Student: What is the starting design, and how does it sit on its target?

The target, a DUF952 domain-containing protein from Actinomycetota, or possibly one domain of it: MIWHIALKTDWVDAQAVGDYCVSTRGMTLDEVGYIHCSKPEQIEGVAERFYSDLSELLLLEIDPDLVDADIIDEPPAPGVEELFAHIYGPLPIAAVRSVRQWTKSETGWQLPDQGPESAAALSEPFSA

The starting design, an 89-residue minibinder: SPRKRYRMADGELLSGAEVVEAAIERLKDPEVADYLEDFLEKWAREGNLTPDERELVEEMMEIANSGLGFKEKARRLVAVWERFRARNQ

A model of the two together, with the target as the first chain:
Amino acid sequence: MIWHIALKTDWVDAQAVGDYCVSTRGMTLDEVGYIHCSKPEQIEGVAERFYSDLSELLLLEIDPDLVDADIIDEPPAPGVEELFAHIYGPLPIAAVRSVRQWTKSETGWQLPDQGPESAAALSEPFSA
Amino acid sequence: SPRKRYRMADGELLSGAEVVEAAIERLKDPEVADYLEDFLEKWAREGNLTPDERELVEEMMEIANSGLGFKEKARRLVAVWERFRARNQ
Repeated sequence: MIWHIALKTDWVDAQAVGDYCVSTRGMTLDEVGYIHCSKPEQIEGVAERFYSDLSELLLLEIDPDLVDADIIDEPPAPGVEELFAHIYGPLPIAAVRSVRQWTKSETGWQLPDQGPESAAALSEPFSA
Repeated sequence: SPRKRYRMADGELLSGAEVVEAAIERLKDPEVADYLEDFLEKWAREGNLTPDERELVEEMMEIANSGLGFKEKARRLVAVWERFRARNQ
């Protein structure tokens, strides 16, 4: 599973359309060319780096097998060794297995020791 | 001593200025701009910069630390890079 940090309003808007097309906060898929994603161990660092001014986020759990677009593990920028997953196209909301609410603590963006799967679910995927 | 080279994901070794150029080409992504700031600090610390390269880094860091919106920051970073490139061709 790969994860995406989302703003609630962007997720709500995507549900009305059927696809999530936000690259990162404030920038669309069309503007950037891919959607920024994270492995579980990368989530806290991304939140601290790019979302330190916010106190509430959503975590989207993505089933990569349900994404038609290419998913490429690559550096987020030239000169960076760490690899992040990028989705080179729309994220169907049907590929989002779970949506978790994440509230910033007094000490910062921290997840339970078991990772993002342990954060409170906002919704569950459609069950068969 | 030889000037430091930086390894890209494809294995290519670039100078510090070439890393900056690659980041400039991708400034439509605000995360690239944020990582460029980190790289500029690293390059200044360990890269044995020429006077022109030090001026470049100082100007870019001033833009990065401004209160400007991202699209205006990106425009100014490109302009600073283009002036540097013209002086060092």

Tutor: All structures and binding outcomes here are computed, not measured. The binder's first helix and Met8 rest on target Pro78. Binder Arg26 and Asp29 hydrogen-bond to target Tyr34. From the second helix, binder Glu31 reaches target Thr24 and His36, Tyr35 lies against target Arg49, Phe50, Pro76, Ala77 and Val80, and Asp34 and Asp38 form salt bridges with that arginine. Each round makes a swap in the binder and compares it with the template, the best design so far.

Student: What does p.Tyr35Trp do in the second helix?

Tutor: It is expected to be a weaker binder. Tryptophan keeps tyrosine's contacts except the one with target Phe50. The larger ring may fit less comfortably.

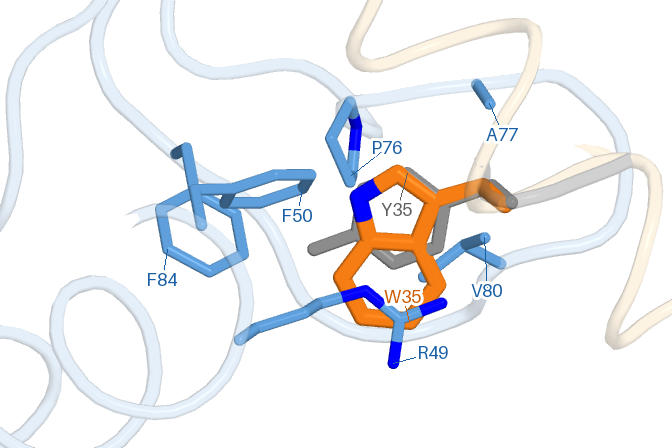
Binder p.Tyr35Trp near target Arg49, Phe50 and Pro76, with the old side chain gray, the new one orange and target residues blue. Each close-up shows one of several predicted models, with close polar atoms joined by dashes; some don't hold up in repeat predictions, and the text doesn't count them.

Student: And p.Arg26Asn, in the first helix?

Tutor: That is far inferior by the score. Arginine hydrogen-bonds to target Tyr34, while the asparagine variant has no reliable predicted placement. The shorter side chain may lack the reach, but there are no new contacts to check that against.

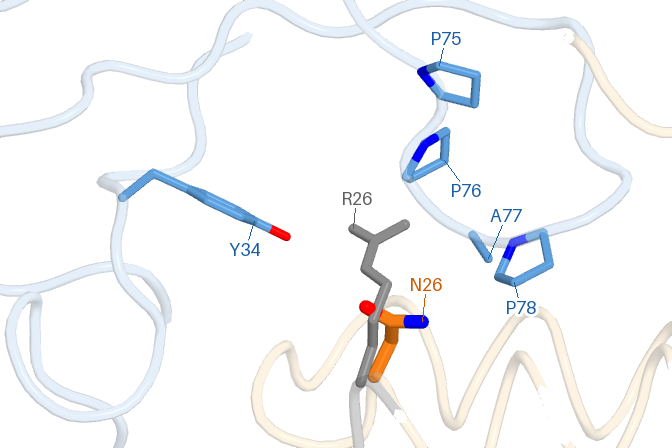
Binder p.Arg26Asn near target Tyr34 and Pro75 through Pro78.

Student: How about p.Lys28Leu, in the following loop?

Tutor: We expect a weaker binder. Lysine touches target Val32, whereas leucine touches Met27. Some contacts appear elsewhere, but binder Val19 and Ala23 leave target Pro78, and binder Glu31 loses its hydrogen bond to target Thr24. The rearrangement seems to cost more than it brings.

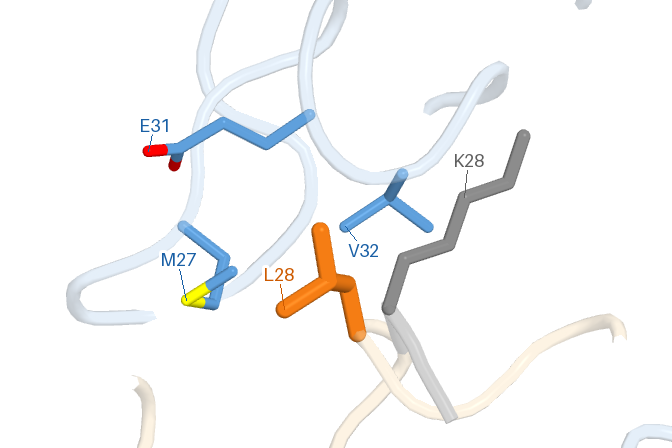
Binder p.Lys28Leu near target Met27, Glu31 and Val32.

Student: What happens with p.Asp38Leu, in the second helix?

Tutor: By the score, it is inferior. Leucine still lies against target Arg49 but cannot replace aspartate's salt bridge, which suggests the charge matters.

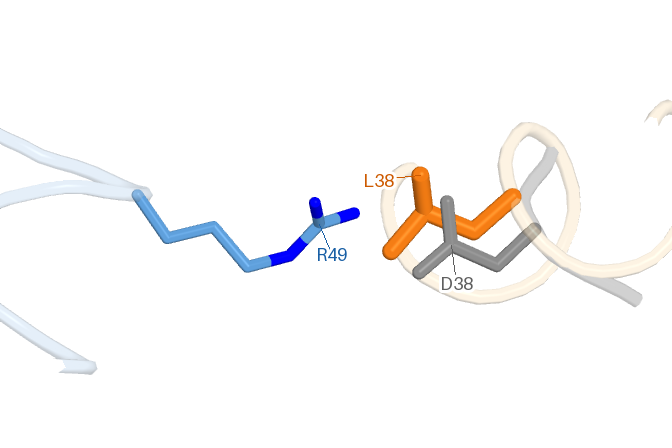
Binder p.Asp38Leu beside target Arg49.

Student: And p.Asp29Leu, back in the loop?

Tutor: A much weaker binder is expected. Aspartate touches target Val32 and hydrogen-bonds to both Tyr34 and His36. With leucine, whose side chain cannot make those bonds, the complex is not confidently predicted. This aspartate is probably a polar anchor.

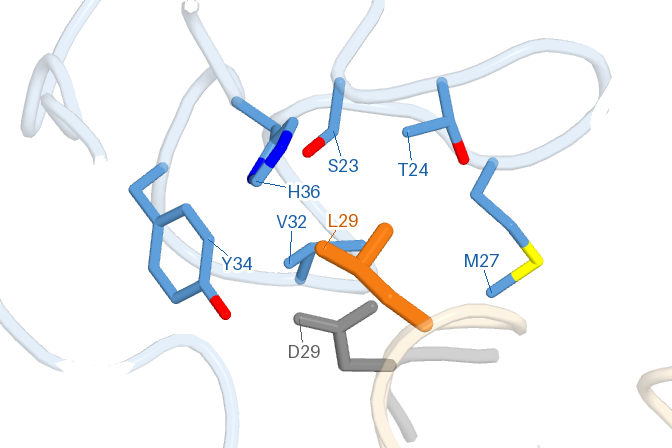
Binder p.Asp29Leu near target Val32, Tyr34 and His36.

Student: What about p.Asp38Ser?

Tutor: It comes out far inferior by the score. The salt bridge to target Arg49 becomes a hydrogen bond, and binder Glu31 stops nestling against target Thr24. A neutral hydroxyl is apparently a poor substitute for a carboxylate.

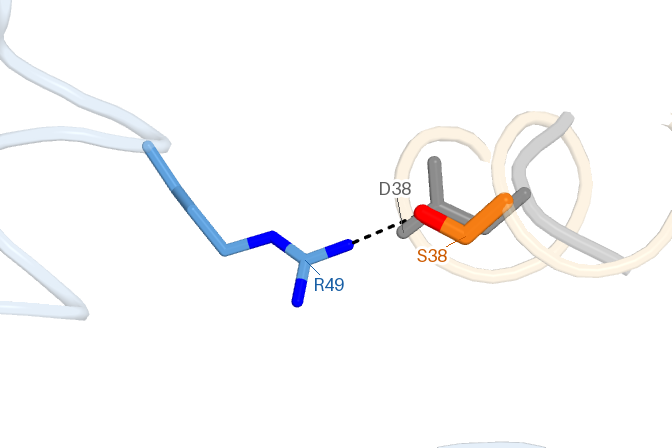
Binder p.Asp38Ser beside target Arg49.

Student: And p.Asp38Trp?

Tutor: This is expected to be a far weaker binder. The acid that pairs with target Arg49 is gone, and the binder's position becomes uncertain. Leucine, serine and tryptophan differ greatly but are all uncharged, so the missing charge is the likely common cause.

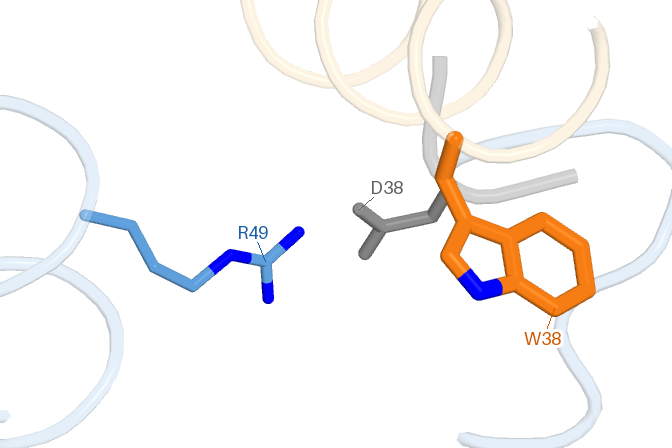
Binder p.Asp38Trp beside target Arg49.

Student: How does p.Ala23Glu fare in the first helix?

Tutor: It is much inferior by the score. Glutamate touches target Pro78, as alanine does, but binder Val19 loses that proline, while binder Lys71 picks up target Met27. A negative charge may be unwelcome against the nonpolar proline ring.

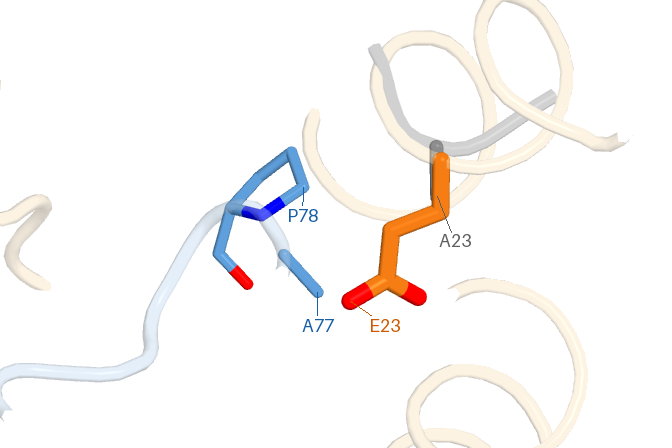
Binder p.Ala23Glu near target Ala77 and Pro78.

Student: What does p.Tyr35Gln give?

Tutor: A far weaker binder, we expect. Tyrosine spans target Arg49, Phe50 and the loop around Pro76, while glutamine yields no dependable model of the complex. A flexible amide presumably cannot replace that broad, flat surface.

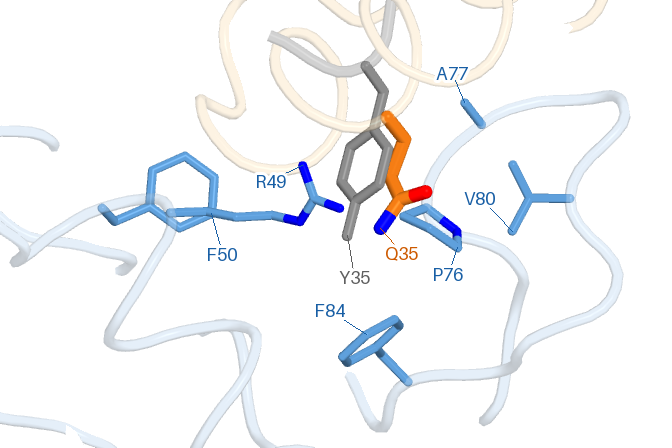
Binder p.Tyr35Gln near target Arg49, Phe50, Pro76 and Val80.

Student: And p.Val19Met, in the first helix?

Tutor: It is superior by the score and becomes the template. Both residues touch target Pro78, and the longer, flexible methionine may mould to it better. The contacts alone do not explain the gain, especially as binder Glu31 packs less against target Thr24 and binder Tyr35 leaves target Phe50.

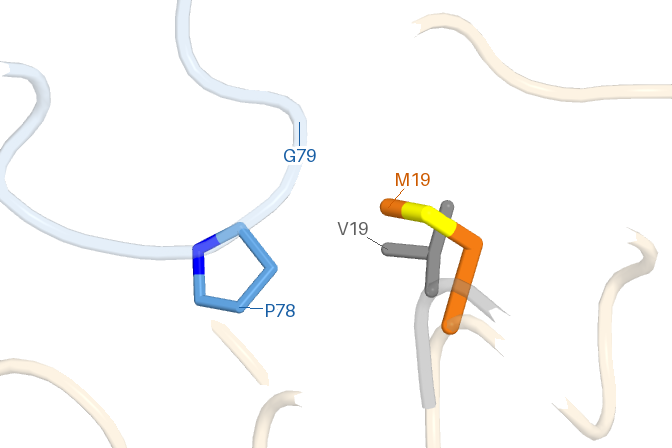
Binder p.Val19Met near target Pro78 and Gly79.

Student: With Met19 in place, what about p.Ala23His?

Tutor: That is expected to be a stronger binder, so His23 is carried forward too. In this template alanine only grazes target Pro78, whereas histidine sits against it, though binder Val32 loses target Ala77. Rings often pair well with proline, which could explain why histidine helps where glutamate did not.

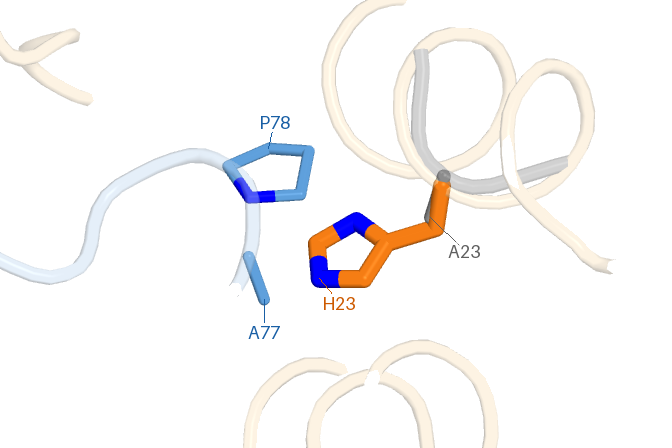
Binder p.Ala23His near target Ala77 and Pro78.

Student: What does p.Tyr35Trp do on this template?

Tutor: Here it is far inferior by the score. Tryptophan touches the same target residues as tyrosine, and binder Ala9 loses target Pro75. That hardly explains so large a drop, but tyrosine is now preferred in both backgrounds.

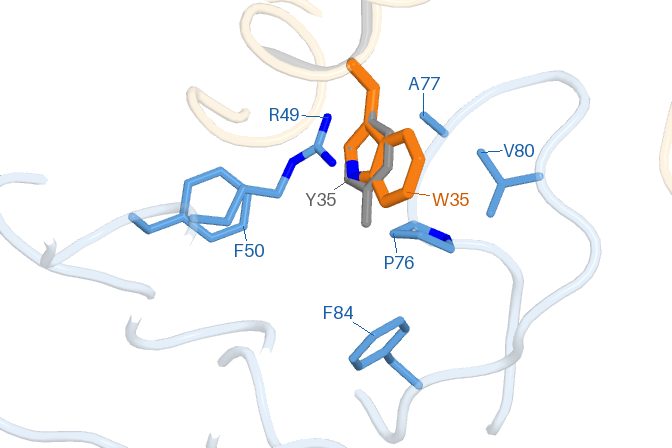
Binder p.Tyr35Trp near target Arg49, Pro76, Ala77 and Val80.

Student: And p.Met19Arg?

Tutor: Expect a weaker binder. Arginine keeps methionine's contact with target Pro78, hydrogen-bonds to its backbone and reaches Gly79. Binder Val32 also regains target Ala77, but binder Glu31 loses its hydrogen bond to target Thr24. Extra contacts need not help, and this spot may prefer a long side chain without a charge.

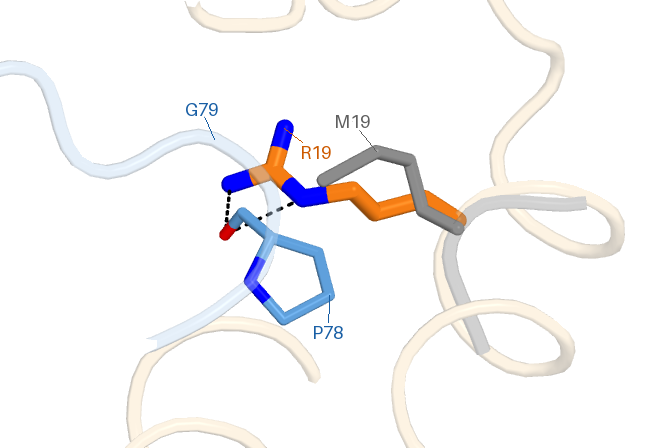
Binder p.Met19Arg near target Pro78 and Gly79.

Student: What about p.Glu31Trp, in the binder's second helix?

Tutor: The variant is expected to be a stronger binder and takes over as the template. Glutamate hydrogen-bonds to target Thr24 and His36 and touches Phe50. Tryptophan gives up the bond to His36 but keeps one to Thr24, and lies against both residues as well as Val46, Phe50, Pro76 and Phe84. It appears to fill a largely hydrophobic pocket while still offering a polar group.

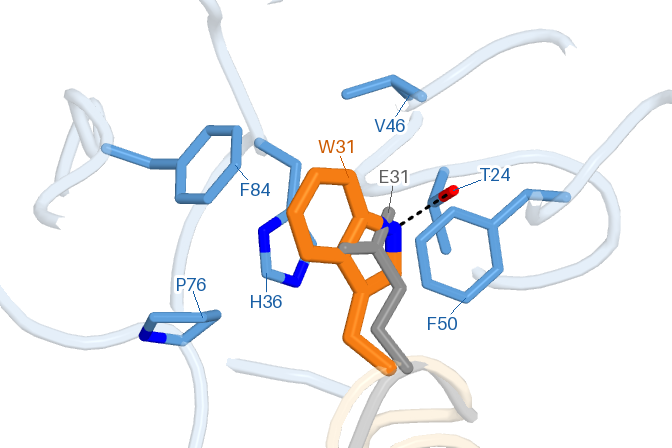
Binder p.Glu31Trp among target Thr24, His36, Val46, Phe50, Pro76 and Phe84.

Student: And p.Lys71Arg, in the fourth helix?

Tutor: It is about level by the score, so lysine stays. Both touch target Met27 and form a salt bridge with the target's own Glu31. Arginine adds a hydrogen bond to the backbone of target Gly26, without evident benefit.

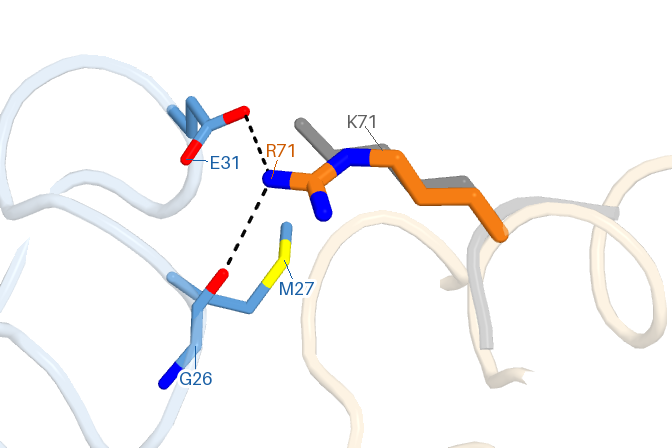
Binder p.Lys71Arg near target Gly26, Met27 and Glu31.

Student: What about p.Lys71Leu?

Tutor: Predicted binding is essentially unchanged, and the template stands. Leucine loses the salt bridge and the Met27 contact, and makes no lasting contact with the target. Unlike the charge pair at binder Asp38, this one seems dispensable.

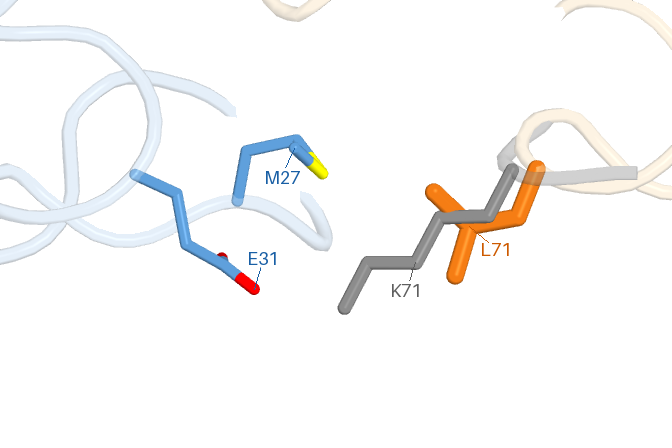
Binder p.Lys71Leu near target Met27 and Glu31.

Student: And p.Arg7Ala, in the first strand?

Tutor: By the score it is roughly equal, so it is not kept. Either residue only brushes target Gly79. Binder Ala9 loses target Pro75, and binder Arg26 loses its hydrogen bond to target Tyr34. That cautions against blaming the earlier p.Arg26Asn result on this bond alone.

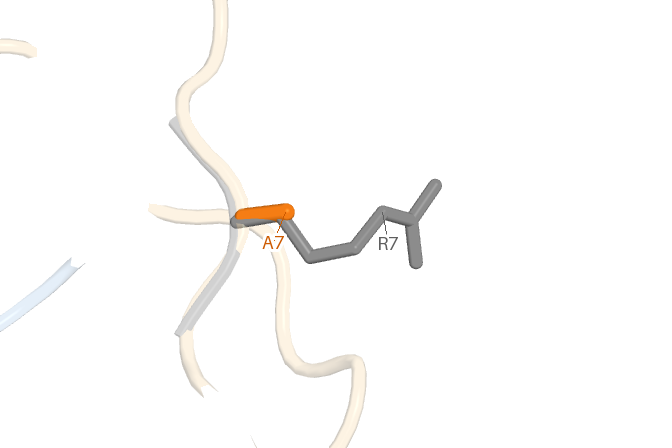
Binder p.Arg7Ala, with no target residue close enough to be drawn.

Student: How does p.Trp31Leu do?

Tutor: It is expected to be a weaker binder. Leucine still touches target Thr24, His36 and Phe50, but loses Val46, Pro76, Phe84 and the hydrogen bond. Elsewhere, binder Arg26 gains a bond to the backbone of target Pro76, and binder Asp34 packs less against target Arg49. Hydrophobicity alone seems insufficient, and tryptophan's size and ring NH may both count.

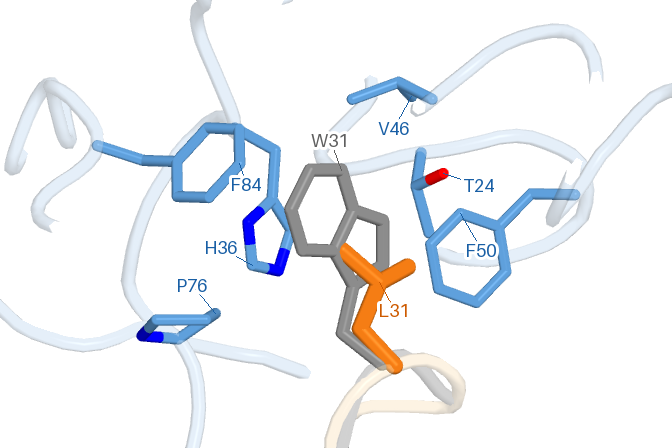
Binder p.Trp31Leu among target Thr24, His36, Val46, Phe50, Pro76 and Phe84.

Student: Which design is best overall?

Tutor: The one carrying p.Val19Met, p.Ala23His and p.Glu31Trp. It is far superior to the start by the score, and its interface is confidently predicted.

Its sequence: SPRKRYRMADGELLSGAEMVEAHIERLKDPWVADYLEDFLEKWAREGNLTPDERELVEEMMEIANSGLGFKEKARRLVAVWERFRARNQ

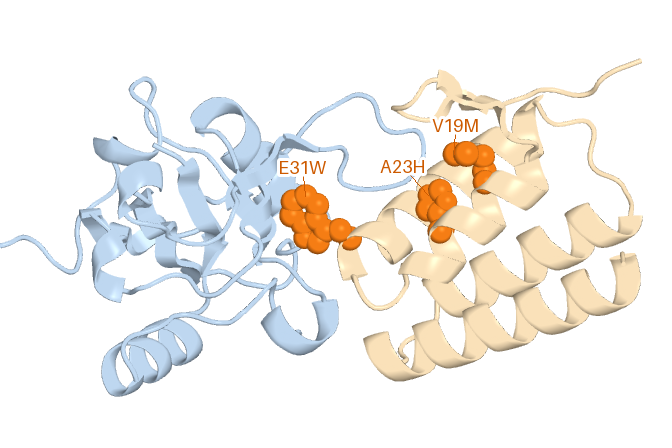
The whole final complex, with the target pale blue, the binder pale orange and side chains that differ from the start as orange spheres.

Student: So what does this target want from a binder?

Tutor: The predictions favor tryptophan at binder position 31, filling the pocket around target Phe50 and Phe84 while bonding to Thr24. Against target Pro78, they favor methionine at binder position 19 and histidine at 23. They also favor keeping binder Asp29 for target Tyr34 and His36, Asp38 for target Arg49, and Tyr35 between that arginine and the proline-rich loop, along with binder Arg26 and Lys28.

They disfavor removing either of those aspartates, replacing Tyr35 with tryptophan or glutamine, shrinking Trp31 to leucine, or putting arginine at 19 or glutamate at 23. Binder positions 7 and 71 appear tolerant of the swaps tried.